# Shaping a nanobody against a nucleotidyl transferase domain

A glutamate on one of the target's strands sits where a nanobody can gather hydrogen bonds around it, beside a hydrophobic surface of leucines, valines and phenylalanines. The target is a polymerase nucleotidyl transferase domain-containing protein from Rhodopseudomonas palustris. All structures and binding outcomes here are computed predictions, not measurements.

Target sequence: MLSDPPAVVKPSDALAAHHDRLDAILATFGMTRPRLFGSVARGEDAPGSDLDLLVDAAPGTSLYDFARAEQALERVLGCRVEIVTAGLLAPDVAARIEADLVPLR

Starting nanobody: EVQLVESGGGLVQPGGSLRLSCAASGRTFSNHAMGWFRQAPGQEREFVALITKSGRSTDYSDSAKGRFTISRDNAKNTVYLQMNSLKPEDTGVYFCAAQNFDSPNAAYWGQGTQVTVSS

This is the structural model for those sequences.
């Protein structure tokens, strides 16, 4: 460290800088249609907040795949990432918390 | 497989409080996002609250925000719903749900606990 510790990342800022890489990374683990929920989706995130993603996952996607996807996204974004599968949420809840899709690039 | 058992429901007057618990067994609980849902007779099941596996992030329905708090204790494999300022419209069966990694388009569900808010 030269003078100050690294700033704690605000997930919405990290997402704005790197959003074009997220779909490709998730796809390597069988995950598609990332959607925001939690504080980022509400516009309430702060430095140190998590990036919370709701995804569709292919059959056969394992706990290991989710852990690896989170780690891969954390390396790119510099903030903690937690992934939740759409099956946990009812269809009407998924539609309500379904934020703008992260652009596929 | 994950098994979920809710408890803490009961009859309470408007303005009262209840604390629901959901005990999880089976796979490692700390890897699962958890939620609370509720259902009144003849109505579809509706979302109440969600907590991520770490417990650092939560989300709430509009009707729950400001009155209900979801929390978890991963050491005890338990998720909680603290319900304050209860209203008659909060009446229903409350279900705990867990992220399902074997079938990601589904969830594990408990059998529910009845909450009745009535004078």
């Amino acid at each position: 460290m030269l003078s100050d510790p690294p700033a704690v990342v605000k997930p919405s800022d990290a997402l704005a800088a790197h959003h074009d890489r997220l779909d490709a990374i998730l796809a390597t683990f069988g995950m598609t249609r990332p959607r925001l929920f939690g504080s980022v989706a509400r516009g309430e995130d702060a430095p140190g907040s998590d990036l919370d993603l709701l995804v569709d996952a292919a059959p056969g996607t394992s706990l290991y795949d989710f852990a690896r996807a989170e780690q891969a996204l954390e390396r790119v974004l510099g903030c903690r990432v937690e992934i939740v599968t759409a099956g946990l949420l009812a269809p009407d809840v998924a539609a309500r918390i379904e934020a703008d899709l992260v652009p596929l690039r | 497989e994950v098994q979920l058992v809710e408890s803490g429901g009961g009859l309470v007057q408007p303005g009262g409080s209840l604390r629901l618990s959901c005990a999880a067994s089976g796979r490692t609980f700390s890897n699962h996002a958890m939620g609370w849902f509720r259902q009144a007779p003849g109505q579809e099941r509706e979302f109440v609250a969600l907590i991520t596996k770490s417990g650092r992030s939560t989300d709430y329905s509009d009707s729950a925000k400001g009155r209900f708090t979801i929390s978890r204790d991963n050491a005890k494999n338990t998720v909680y719903l603290q319900m304050n300022s209860l209203k008659p419209e909060d009446t229903g069966v409350y279900f705990c749900a867990a992220q399902n990694f074997d079938s990601p388009n589904a969830a594990y569900w408990g059998q529910g606990t009845q909450v009745t808010v009535s004078s």

Numbering runs sequentially along each chain, without an antibody scheme. The glutamate is target E82, held by the binder's CDR2, while CDR3 reaches target L63, F66 and L88. Each trial mutates the working design, the best so far, and is compared with it.

## 1. What does T52→R/F101→Y do?

The modelled interface deteriorates. In CDR2, arginine trades threonine's hydrogen bond to target E82 for a salt bridge with target D52, and binder R56 stops packing on target D50. In CDR3, tyrosine keeps phenylalanine's contacts with target L63 and F66. Either mutation could be responsible.

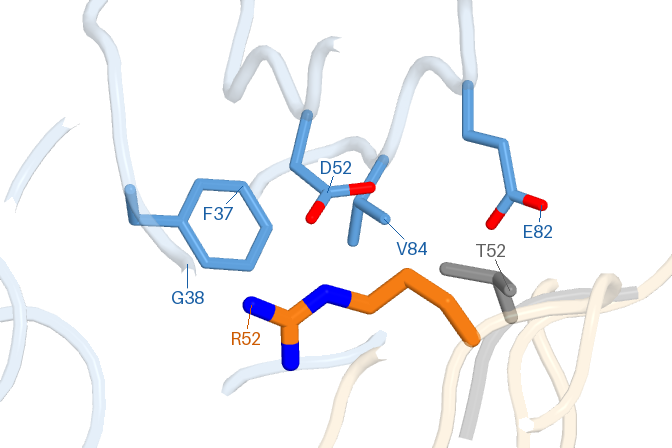
T52→R beside target F37, D52, E82 and V84, with the old side chain gray, the new one orange and the target's residues blue. Each close-up shows one of several predicted models, with close polar atoms joined by dashes; the text counts only contacts that most of the models share.

## 2. How does F101→E fare?

Predicted binding is much weaker. Glutamate still touches target L63 but loses F66. It likely suits this helical patch poorly because it puts a charge where a nonpolar ring lay against nonpolar partners.

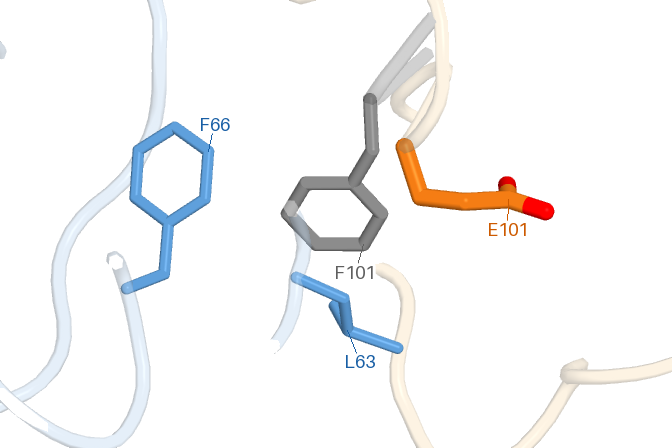
F101→E with target L63 and F66.

## 3. What follows from T52→S/R56→K?

The design is a far poorer predicted binder. In CDR2, T52 packed on target F37 and hydrogen-bonded to E82, while R56 formed salt bridges with target D50 and E82. The substitutions look conservative, yet the model cannot place the mutant reliably, so neither can be singled out.

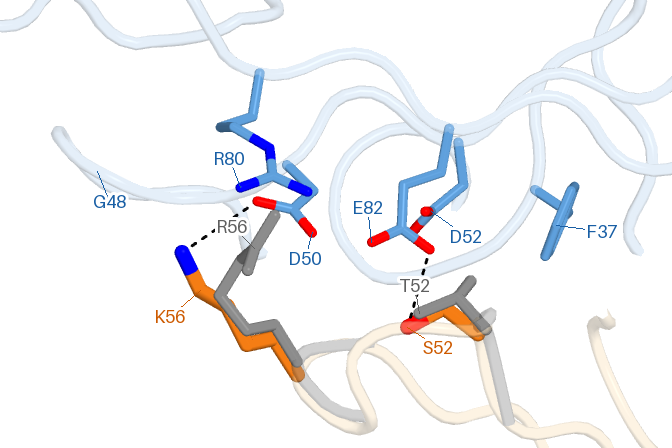
R56→K and T52→S near target F37, D50, D52, R80 and E82.

## 4. What about A107→Y?

It is inferior by the score. This CDR3 alanine rests on target L88, whereas tyrosine lies against G87. Across the interface, binder D59 loses its links to target G38 and R42, suggesting that the large ring shifts the binder's seating.

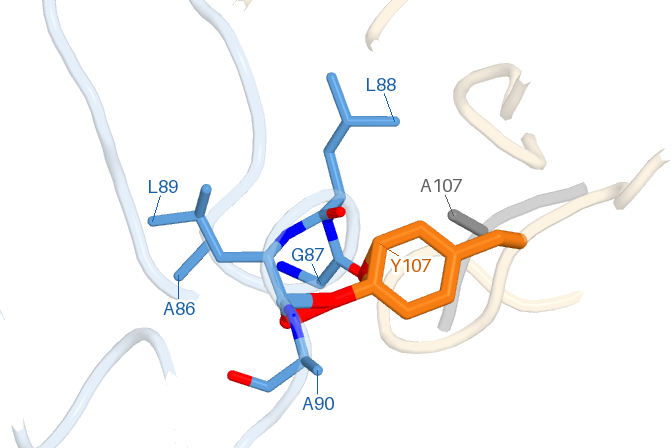
A107→Y beside target G87, L88 and L89.

## 5. Where does N31→I/F101→L lead?

It leads to weaker predicted binding. In CDR1, N31 touches target L63, but isoleucine finds no lasting partner despite being more hydrophobic. Leucine at 101 still meets target L63 and F66, while binder F47 leaves target L89. The effects of the mutations cannot be separated.

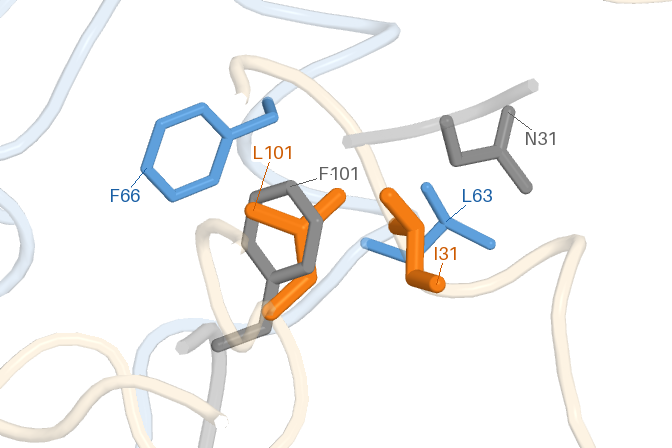
F101→L and N31→I with target L63 and F66.

## 6. What comes of G35→A?

The modelled interface improves. Glycine in CDR1 only grazes target L88, while alanine packs against it. The added methyl probably fills a small hydrophobic gap, outweighing binder F47's lost contact with target V93. The working design now carries A35.

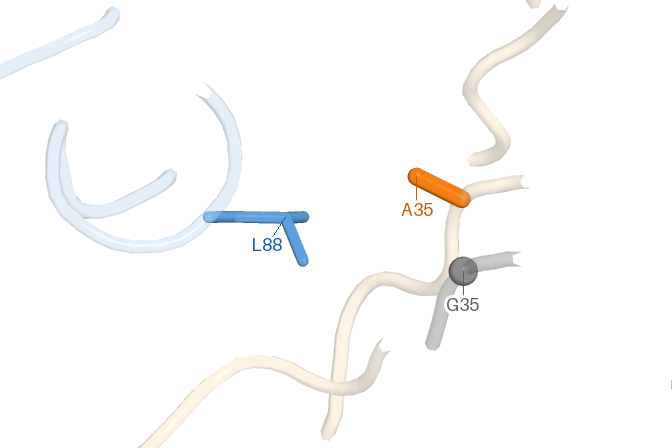
G35→A next to target L88.

## 7. How does F101→M compare?

Predicted binding weakens. Methionine reaches target L63 and F66 just as phenylalanine does, and binder F47 moves from target L89 to V93. A flexible chain may cover the patch less well than a flat ring, though the contacts do not establish this.

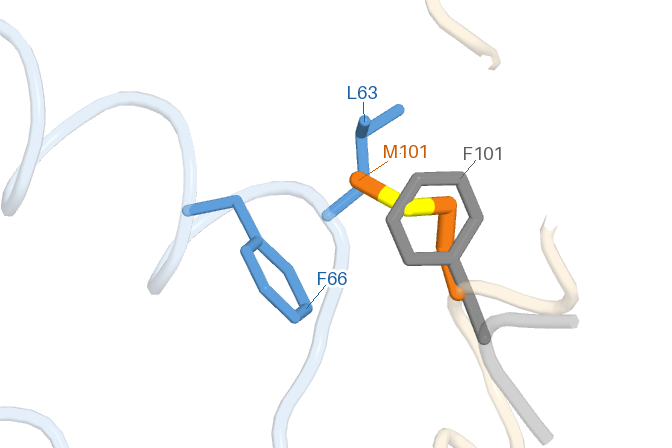
F101→M against target L63 and F66.

## 8. What happens with Q99→K?

The modelled interface deteriorates sharply. This CDR3 glutamine lightly brushes target I83, V84, T85 and L88. Lysine packs on T85, but binder P104 loses both its packing there and its backbone hydrogen bond with target G87. The long, positive side chain seems to unsettle the loop.

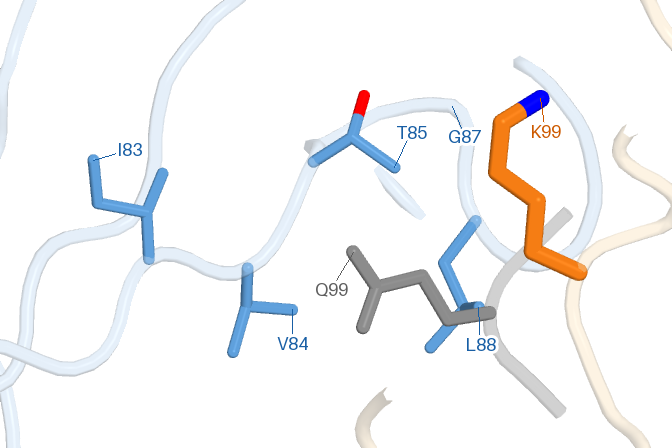
Q99→K among target I83, V84, T85, G87 and L88.

## 9. What does F101→Y do alone?

It makes a poorer predicted binder. Tyrosine preserves the packing on target L63 and F66, so the contacts offer no clear explanation. Its hydroxyl may be unwelcome on this nonpolar surface.

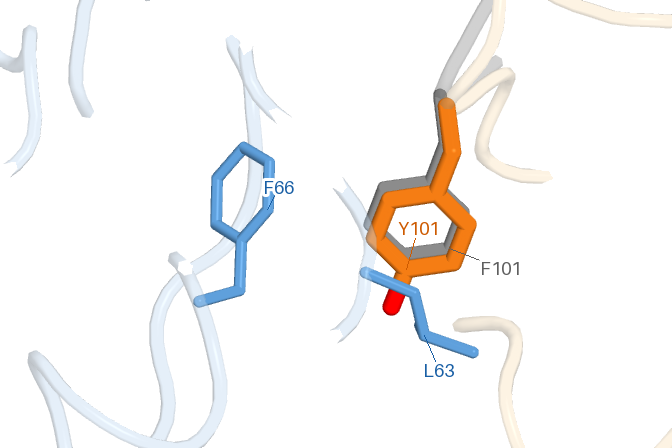
F101→Y alongside target L63 and F66.

## 10. How does Q99→L turn out?

The result is inferior by the score. The binder docks differently, with leucine on target Y64, away from the strand that glutamine brushed. Hydrophobicity alone appears insufficient to hold position 99 there.

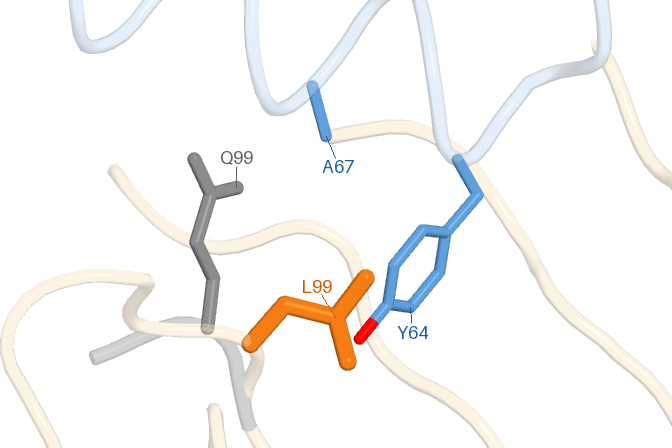
Q99→L with target Y64 and A67, the old binder laid onto the new pose.

## 11. What is the effect of S57→N/A107→V?

Predicted binding is far weaker. In CDR2, asparagine keeps serine's hydrogen bond to target D52 and adds one to D50, while valine stays on target L88 as alanine did. However, the binder's framework residues F37 and F47 both leave target L89. Extra bulk at either mutated position may cost more than the local gain.

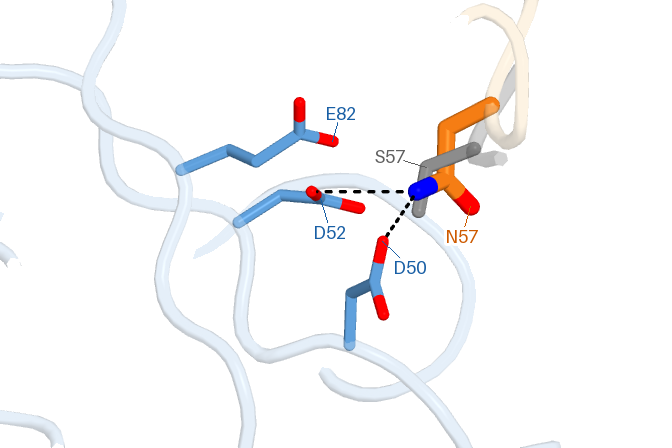
S57→N near target D50, D52 and E82.

## 12. What does T52→N/N105→K bring?

The modelled interface deteriorates greatly, and the binder sits in a different orientation. Asparagine at 52 still hydrogen-bonds to target E82 but packs on L63 instead of F37. In CDR3, N105 skimmed target A57 and G87, and lysine has no consistent contact. Which mutation moves the binder is unclear.

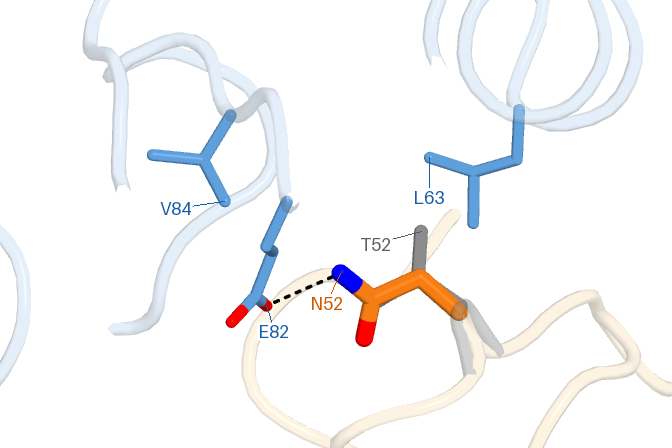
T52→N with target L63, E82 and V84, the old binder laid onto the new pose.

## 13. What about S57→H?

This is a much poorer predicted binder. Histidine retains the hydrogen bond to target D52 and packs against it, but binder D59 loses target G38 and R42, and binder F47 loses target L89. As in trial 11, a larger residue at 57 accompanies losses elsewhere, suggesting that space is tight.

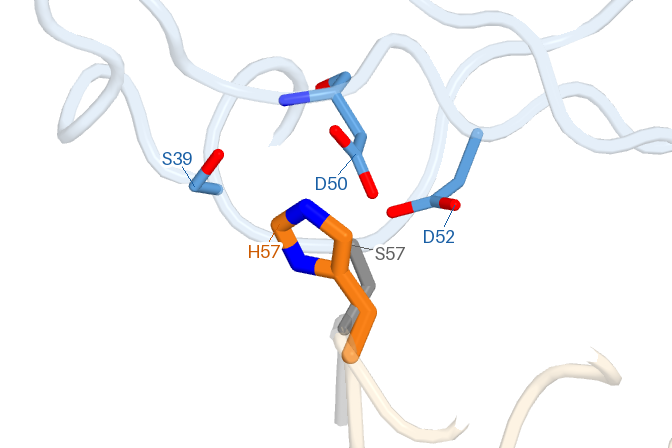
S57→H beside target S39, D50 and D52.

## 14. How does Q99→E fare?

Predicted binding is stronger. Where glutamine made only glancing contact, glutamate packs on target V84, T85 and L88 and hydrogen-bonds to the T85 backbone. A carboxylate accepts hydrogen bonds well, which may explain why it suits this spot better than lysine or leucine. Binder D59 loses its bond to target G38 and binder P104 its packing on target T85, yet E99 earns a place in the working design.

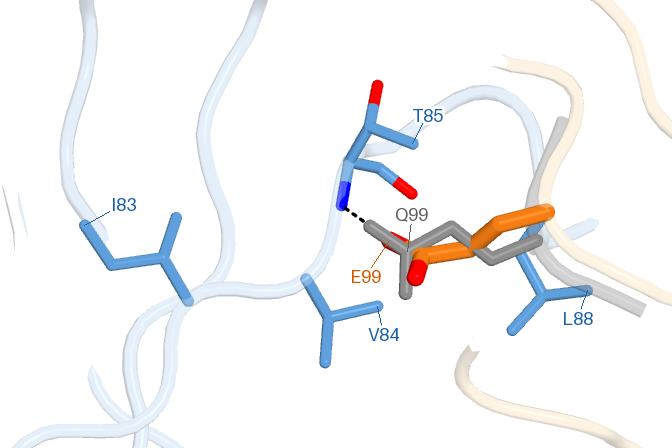
Q99→E against target I83, V84, T85 and L88.

## 15. What follows from L50→F?

The modelled interface deteriorates. Phenylalanine keeps this CDR2 leucine's contacts with target F37 and L88 and adds V84, but the binder's own F37 comes off target L89. The ring may crowd an already well-filled area.

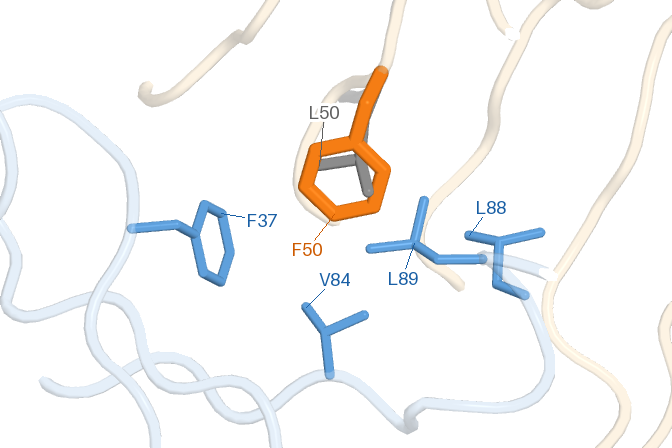
L50→F among target F37, V84, L88 and L89.

## 16. What comes of S103→N/P104→V?

The design is superior by the score. In CDR3, neither serine nor asparagine at 103 engages the target steadily. Valine keeps proline's packing on target A57 and its backbone hydrogen bonds to T85 and G87, and also reaches T61. Binder D59 regains its bond to target G38. Valine's added reach is a plausible cause, but neither mutation is tested alone, and both are carried forward.

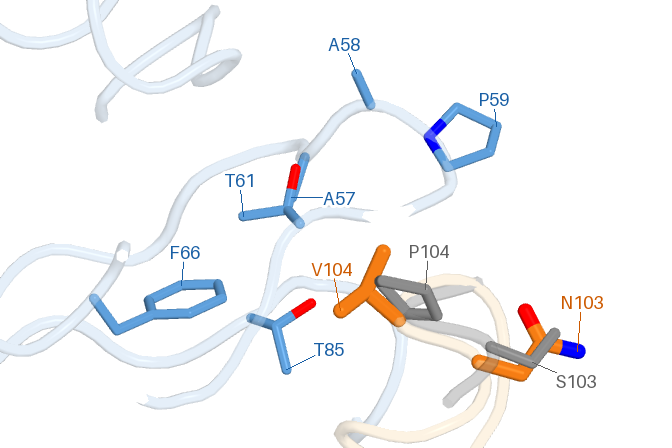
P104→V and S103→N near target A57, T61 and T85.

## What the target asks of a binder

The best design carries G35→A/Q99→E/S103→N/P104→V. It is a far better predicted binder than the start, and its interface is modelled with confidence.

Final nanobody: EVQLVESGGGLVQPGGSLRLSCAASGRTFSNHAMAWFRQAPGQEREFVALITKSGRSTDYSDSAKGRFTISRDNAKNTVYLQMNSLKPEDTGVYFCAAENFDNVNAAYWGQGTQVTVSS

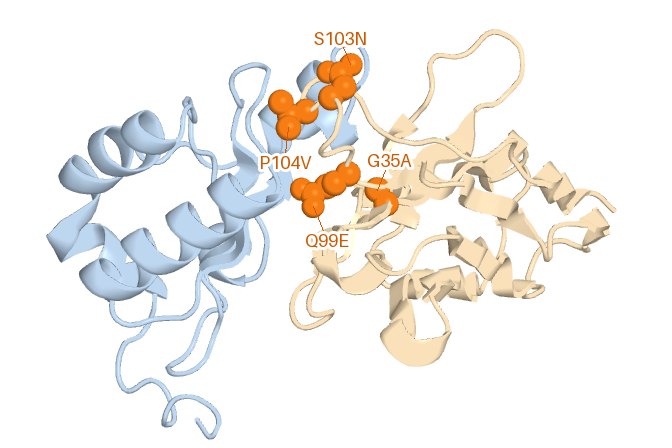
The final complex, with the target pale blue, the binder pale orange and side chains that differ from the start as orange spheres.

Around target E82, the predictions favor keeping the binder's polar CDR2 intact. T52 and S54 hydrogen-bond to E82 and a small S57 to target D52, while K53, R56 and D59 pair with target E70, D50 and R42, respectively.

On the hydrophobic surface, they favor a close fit: binder A35 and A107 on target L88, binder L50 on target F37, and the framework's F37 and F47 on target L89. Against target L63 and F66, phenylalanine at 101 outperforms every replacement tried. Near target T85, they favor glutamate at 99 to bond with the backbone, and V104, alongside N103, to reach target A57 and T61.

The predictions argue against extra bulk at binder positions 50, 57 and 107, lysine or leucine at 99, and a negative charge at 101. A new local contact is no guarantee of a better design, especially when the binder loses its hold elsewhere.